Side-chain swaps in a minibinder against an HTH cro/C1-type domain-containing protein

The target, an HTH cro/C1-type domain-containing protein: MTEKMKEIASRVRELRELSEISIEEMANHLQISPEIYQHYEEGTCDIPASVLYEIAHKFEVDMGLLLTGEETRMHIFTVTRKGKGVSVERRKQYKYENLAEKFVHKKAEPFIVTVEPRTDGKKPSKNSHPGQEFNYILEGSIKLYIHKNEVILEEGDSIFFDAGYEHAMEALNGKTAKFLAIIM

The starting minibinder: QPRVDRVRLLAIIALAGADPDSPDSRRLRELVARMERGGEDAPDFPALEAEARALIRRLFRRARQ

Predicted complex (target, then binder):
Amino acid sequence: MTEKMKEIASRVRELRELSEISIEEMANHLQISPEIYQHYEEGTCDIPASVLYEIAHKFEVDMGLLLTGEETRMHIFTVTRKGKGVSVERRKQYKYENLAEKFVHKKAEPFIVTVEPRTDGKKPSKNSHPGQEFNYILEGSIKLYIHKNEVILEEGDSIFFDAGYEHAMEALNGKTAKFLAIIM
Amino acid sequence: QPRVDRVRLLAIIALAGADPDSPDSRRLRELVARMERGGEDAPDFPALEAEARALIRRLFRRARQ
Repeated sequence: MTEKMKEIASRVRELRELSEISIEEMANHLQISPEIYQHYEEGTCDIPASVLYEIAHKFEVDMGLLLTGEETRMHIFTVTRKGKGVSVERRKQYKYENLAEKFVHKKAEPFIVTVEPRTDGKKPSKNSHPGQEFNYILEGSIKLYIHKNEVILEEGDSIFFDAGYEHAMEALNGKTAKFLAIIM
Repeated sequence: QPRVDRVRLLAIIALAGADPDSPDSRRLRELVARMERGGEDAPDFPALEAEARALIRRLFRRARQ
């Protein structure tokens, strides 16, 4: 039994209660036993897709909303509040927070990237990835190593580059740096 | 914020079938925005949630009649 099953069951229950329909009434509409329907609302067994479709149709709601809890506006827009980016693992050297994790069919990945000053005296490891990257410096300063170049970026500076070339970043002046990264 | 998220979901459903400019619709959107900013631990959350859920019930049932 998964948390997803429990969330779907809860949404179905709240819709039924909102509509003031009894378990017996709902089960009769679906042509199933009240005992089976009650298990669906308790999240103790999966709701078959055909049954979930009938439930969504009866209540005139989108089936995707019942399945995910997210409305259709997630393919139009999403809002990520300050500090509520989703932490993701990309490179061990940096902290990444995705600013649009829940947006459907993204063509770009926007991150807040945090770079801590290095204490080992070594240059950062270079990596590459397909696509292009735009960085806008929000706090502090970084040195960007890209291909055979070194570029110093201060607050308010931006850079656009082909990420297929190896690149790496380090924070300067012993201070944490942060930048917006859009990876396309 | 599970409790805020659930009220927001129900509000989305109720508002989809409602007149977007009605006083009830405007009030519900205001309440949800306040709950989102203050969070479920805010002292006024229980009162905001109760009013929001009452509006949700009214809007949802009106749209279905």

All structures and changes in binding described here came from computation, and none from measurement.

1. R53H+R64Y replaced two arginines in helix 3 of the binder. Their contacts were unknown, because the starting design could not be placed reliably on the target. The pair gave a predicted loss, and the start remained the incumbent, the best design so far. The variant's placement was also uncertain, so no contact could explain the result.

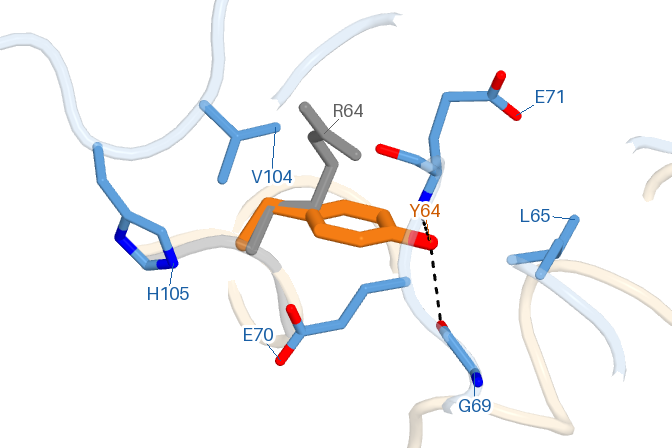
R64Y near target Leu65, Gly69, Glu70 and Glu71, with the old binder laid onto the new pose, the old side chain gray, the new one orange and target residues blue. The close-ups each come from a single predicted structure, whose polar contacts are dashed; only those that persist from model to model count as bonds in the text.

2. R8E+R53K reversed a charge in helix 1 and exchanged one basic residue for another in helix 3. Neither arginine had a known partner on the target. The swaps were predicted to be harmful and were dropped. The model again settled on no dependable binding mode, leaving the cause open.

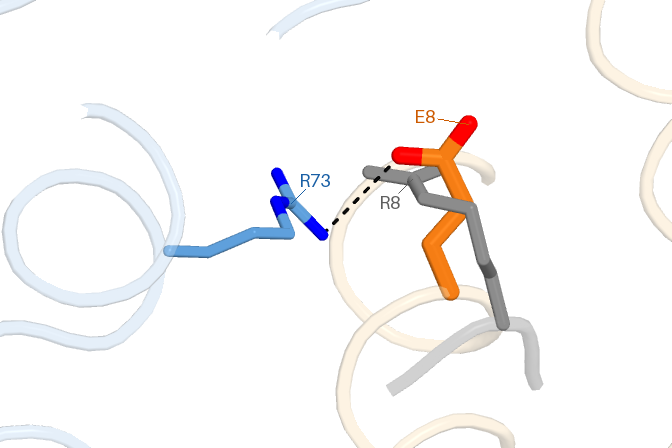
R8E shown with target Arg73.

3. R6M put an uncharged, flexible side chain in helix 1, in place of another arginine whose contacts could not be assigned. The result was a large predicted gain, and the variant became the incumbent. The binder now had a well-defined position, with its Met6 lying against target Ser10, Arg11 and Glu14. Methionine can rest on the hydrocarbon portions of such polar side chains, and it probably also spared the binder a repulsion from target Arg11.

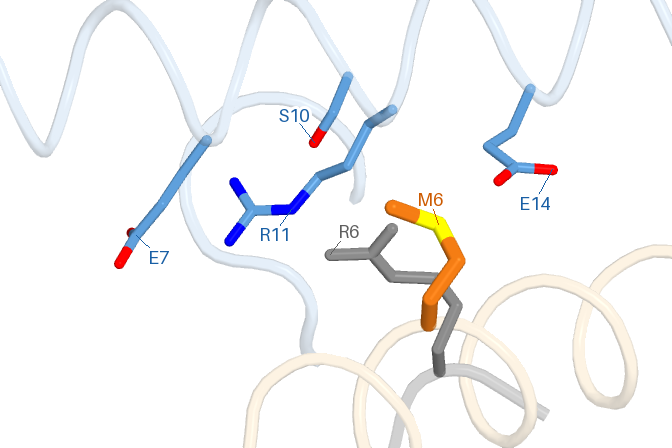
R6M with target Glu7, Ser10, Arg11 and Glu14.

4. L10Y enlarged the binder residue one turn further along helix 1, where leucine had rested against target Glu14. A large predicted loss followed, and Leu10 stayed. The variant could no longer be positioned with confidence. The ring may have been too bulky for the space, but there were no trustworthy contacts to confirm this.

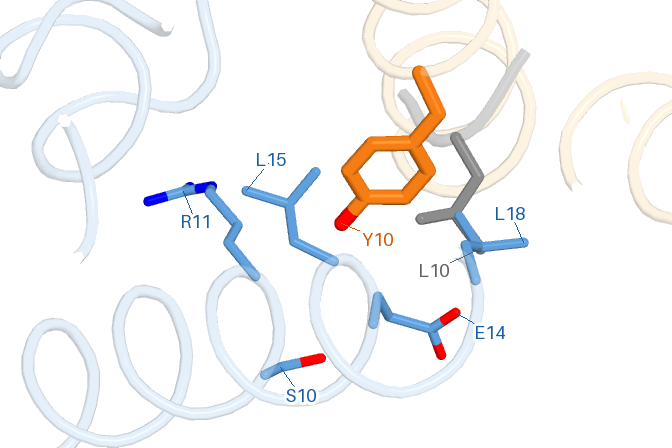
L10Y with target Arg11, Glu14, Leu15 and Leu18.

5. M6Q+I13V altered two helix 1 residues: Met6, which touched target Ser10, Arg11 and Glu14, and Ile13, which sat on a hydrophobic patch of target Leu15, Val61 and Leu65. The combination was predicted to be harmful and was not kept. Binder Gln6 hydrogen-bonded to target Ser10 and still met Glu14 but left Arg11, while binder Val13 reached only Leu15 of the patch. Both swaps reduced nonpolar contact, apparently by more than the hydrogen bond and new packing from binder Leu10 and Ile12 could repay. Their separate shares were unknown.

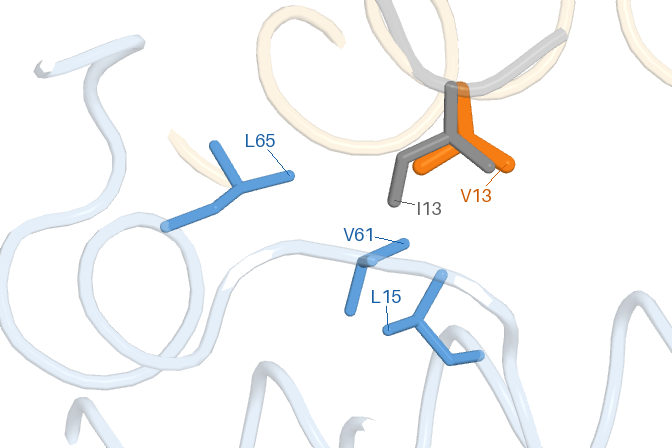
I13V with target Leu15, Val61 and Leu65.

6. F60M removed an aromatic ring from helix 3, where it had covered target Leu18 and Ser19. The swap brought a predicted loss, so the incumbent stood. Binder Met60 retained target Leu18 but not Ser19, although binder Leu10 and Arg57 picked up contacts nearby. A broad, rigid ring probably covered this end of the target helix better than a slender, mobile chain.

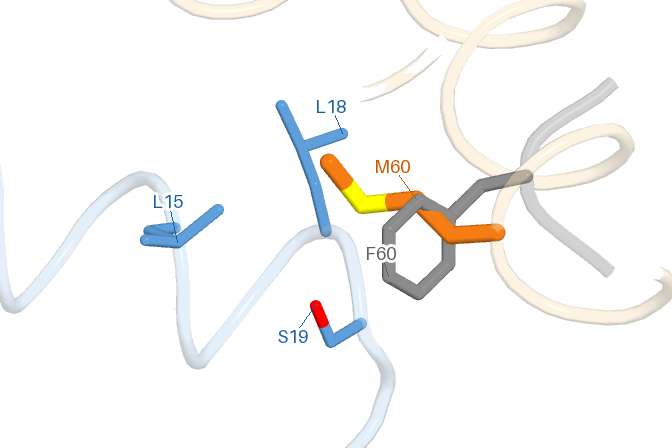
F60M with target Leu15, Leu18 and Ser19.

7. L9W+I13W placed tryptophans on successive turns of helix 1. Binder Leu9 had touched target Arg11, Leu65 and Gly69, and binder Ile13 had touched target Leu15, Val61 and Leu65. The pair was predicted to be harmless but no real improvement, and the incumbent was retained. Binder Trp9 added target Leu15, Val61 and Leu66 and hydrogen-bonded to the Leu65 backbone. Binder Trp13 traded target Leu65 for Leu18 and bonded to the Phe59 backbone. Meanwhile binder Phe60 lost its hold on target Leu18, which suggested that the large rings won some contacts at the expense of others.

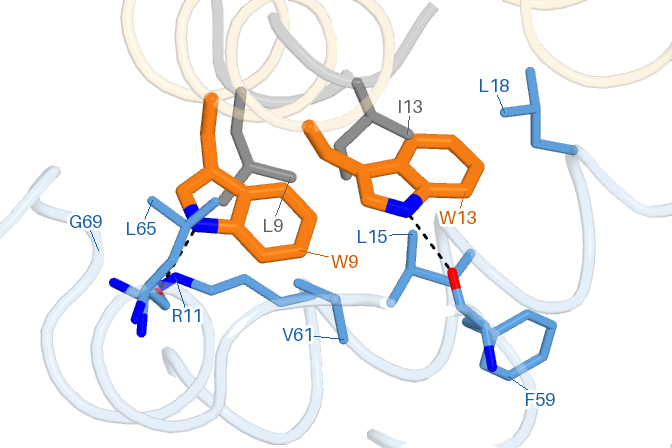
L9W+I13W with target Arg11, Leu15, Leu18, Phe59, Val61 and Leu65.

8. L9F exchanged the same binder leucine, beside target Arg11, Leu65 and Gly69, for phenylalanine. This swap was predicted to be helpful and was carried forward. Binder Phe9 kept target Arg11 and Leu65 and reached Leu66 instead of Gly69, while binder Ile12 came into contact with target Leu65. The ring likely buried more of the target's hydrophobic surface while offering a flat face to the arginine.

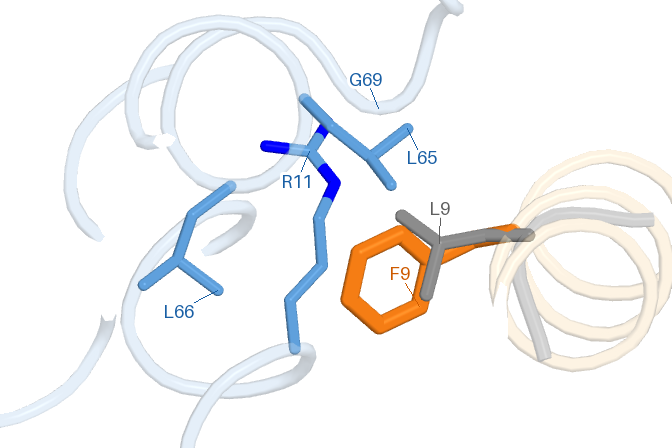
L9F with target Arg11, Leu65, Leu66 and Gly69.

9. F9Y+F60Y added a hydroxyl to each of two binder rings, Phe9 against target Arg11, Leu65 and Leu66, and Phe60 against target Leu18 and Ser19. A predicted gain made this variant the incumbent. Both rings kept their partners, and each formed a hydrogen bond, Tyr9 to the backbone of target Arg11 and Tyr60 to target Ser19. The benefit plausibly came from adding polar bonds without giving up packing, though neither swap was tested alone.

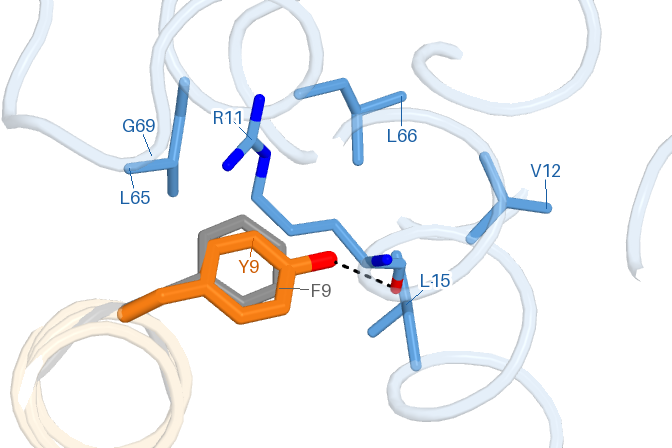
F9Y with target Arg11, Val12, Leu15, Leu65 and Leu66.

10. Y9E substituted an acid for the binder tyrosine that lay against target Arg11, Leu65 and Leu66 and bonded to the Arg11 backbone. The predicted loss was large, and Tyr9 was kept. Binder Glu9 formed a salt bridge with target Arg11 and touched Gly69, but it met neither leucine, and binder Ile12 also parted from target Leu65. An ion pair seemed a poor replacement for hydrophobic burial here, perhaps because charged groups must shed water to meet.

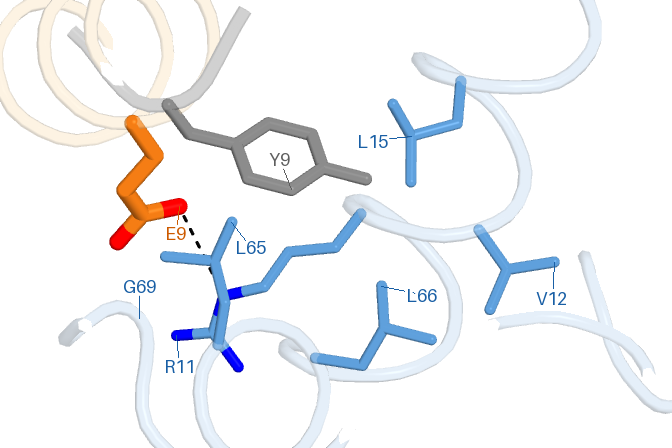
Y9E with target Arg11, Leu65, Leu66 and Gly69.

11. M6V+Y60N shortened a side chain on each contacting helix. Binder Met6 had spanned target Ser10, Arg11 and Glu14, and binder Tyr60 had covered target Leu18 and Ser19, bonding to the serine. Together the swaps were predicted to be very harmful, and both were discarded. Binder Val6 reached only target Glu14. Binder Asn60 touched target Leu18 and hydrogen-bonded to its backbone, but lost Ser19. Insufficient reach at either position, or both, could have accounted for the result.

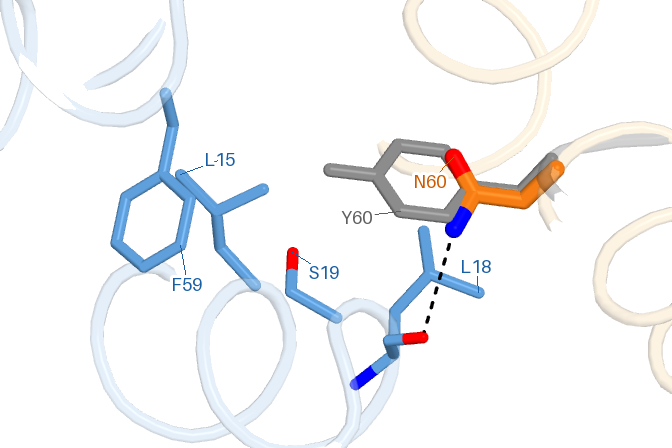
Y60N with target Leu15, Leu18, Ser19 and Phe59.

12. I13M replaced the branched helix 1 residue on target Leu15, Val61 and Leu65 with an unbranched one of similar size. It produced a large predicted loss, leaving the incumbent in place. Binder Met13 touched the same residues, and binder Arg57 and Arg61 even gained contacts, so the pattern of contacts did not explain the outcome. Isoleucine may have fitted the patch more snugly, with less flexibility to lose on binding.

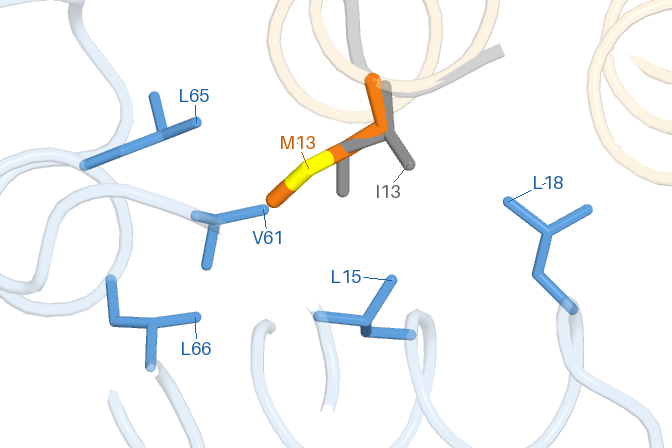
I13M with target Leu15, Leu18, Val61, Leu65 and Leu66.

13. Y9S+Y60R exchanged both binder tyrosines, the first against target Arg11, Leu65 and Leu66 and the second against target Leu18 and Ser19. The variant was predicted to be very harmful to binding and was set aside. No reliable arrangement of the complex remained. Serine was presumably too small, and arginine perhaps too polar, to cover the target's leucines, but the two effects could not be separated.

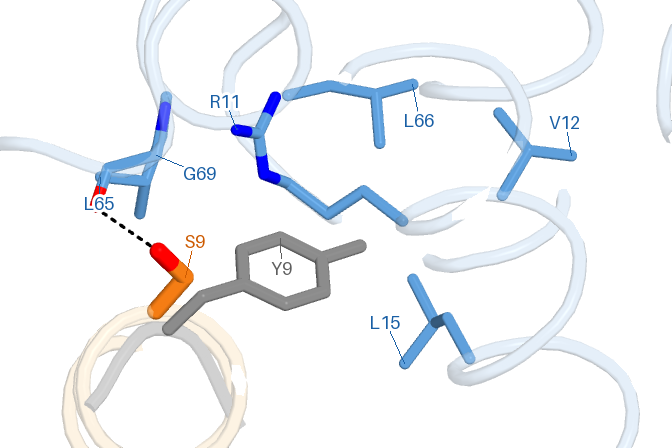
Y9S with target Arg11, Val12, Leu15, Leu65 and Leu66.

14. M6R+R64H restored arginine where binder Met6 had touched target Ser10, Arg11 and Glu14, and changed a helix 3 arginine that had no consistent partner. The outcome was a predicted loss, and neither swap was adopted. Binder Arg6 hydrogen-bonded to target Ser10 and formed a salt bridge with Glu14, but brought its positive charge close to target Arg11. Binder His64 made no lasting contact. Repulsion at position 6 was therefore the likelier cause, in keeping with variant 3, although a contribution from R64H could not be excluded.

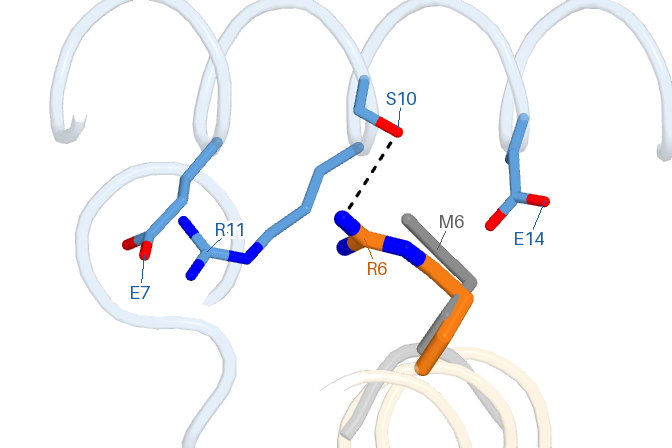
M6R with target Glu7, Ser10, Arg11 and Glu14.

15. Y9Q put a neutral amide in place of the binder ring that covered target Arg11, Leu65 and Leu66. This gave a large predicted loss, and the incumbent was unchanged. Binder Gln9 hydrogen-bonded to target Arg11 and the Gly69 backbone but left both leucines, and binder Ile12 again lost target Leu65. New contacts from binder Arg57 and Arg61 did not compensate. Since glutamine fared much like glutamate, the missing ring probably mattered more than the charge.

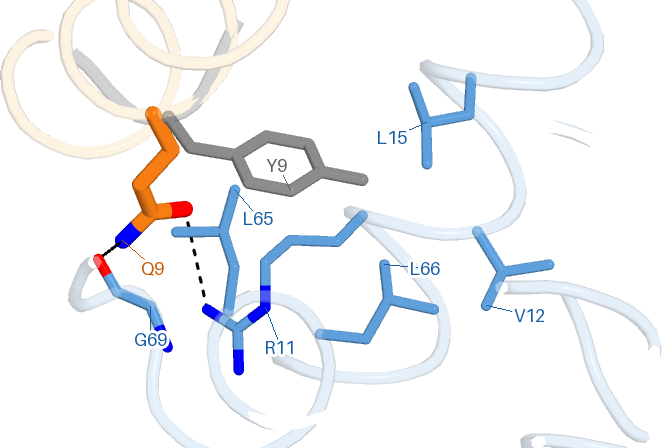
Y9Q with target Arg11, Leu65, Leu66 and Gly69.

The best design overall was variant 9, which carried R6M+L9Y+F60Y relative to the start. It showed a large predicted gain over that design and had a confidently modelled interface.

Its sequence: QPRVDMVRYLAIIALAGADPDSPDSRRLRELVARMERGGEDAPDFPALEAEARALIRRLYRRARQ

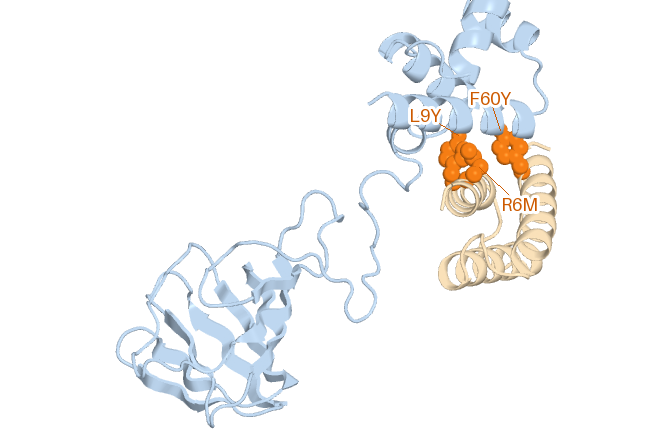
The final complex, with the target pale blue, the binder pale orange and the side chains that differ from the start as orange spheres.

The predictions favored a binder that covered the target's nonpolar surface from helices 1 and 3. On helix 1, they favored a long, uncharged methionine at position 6 beside target Arg11, an aromatic ring at position 9 over target Leu65 and Leu66, and isoleucine at position 13 on target Leu15, Val61 and Leu65. Leucine was preferred to tyrosine at position 10. On helix 3, position 60 called for a ring over target Leu18 and Ser19, and tyrosines at both 9 and 60 were the best combination tried.

Other binder residues supported this core in the model. Ile12 lay against target Leu65 and Glu71, Ile56 lay against target Leu18, and Arg53 and Arg61 formed salt bridges with target Glu14 and Glu20, respectively, though none was varied alone. The predictions argued against a positive charge at binder position 6, polar residues lacking a ring at 9, and methionine at 13 or 60. Shorter side chains at 6, 13 and 60 fared poorly in the pairs tried, and tryptophans at 9 and 13 together offered no advantage. New hydrogen bonds accompanied a predicted gain only where the existing packing was preserved.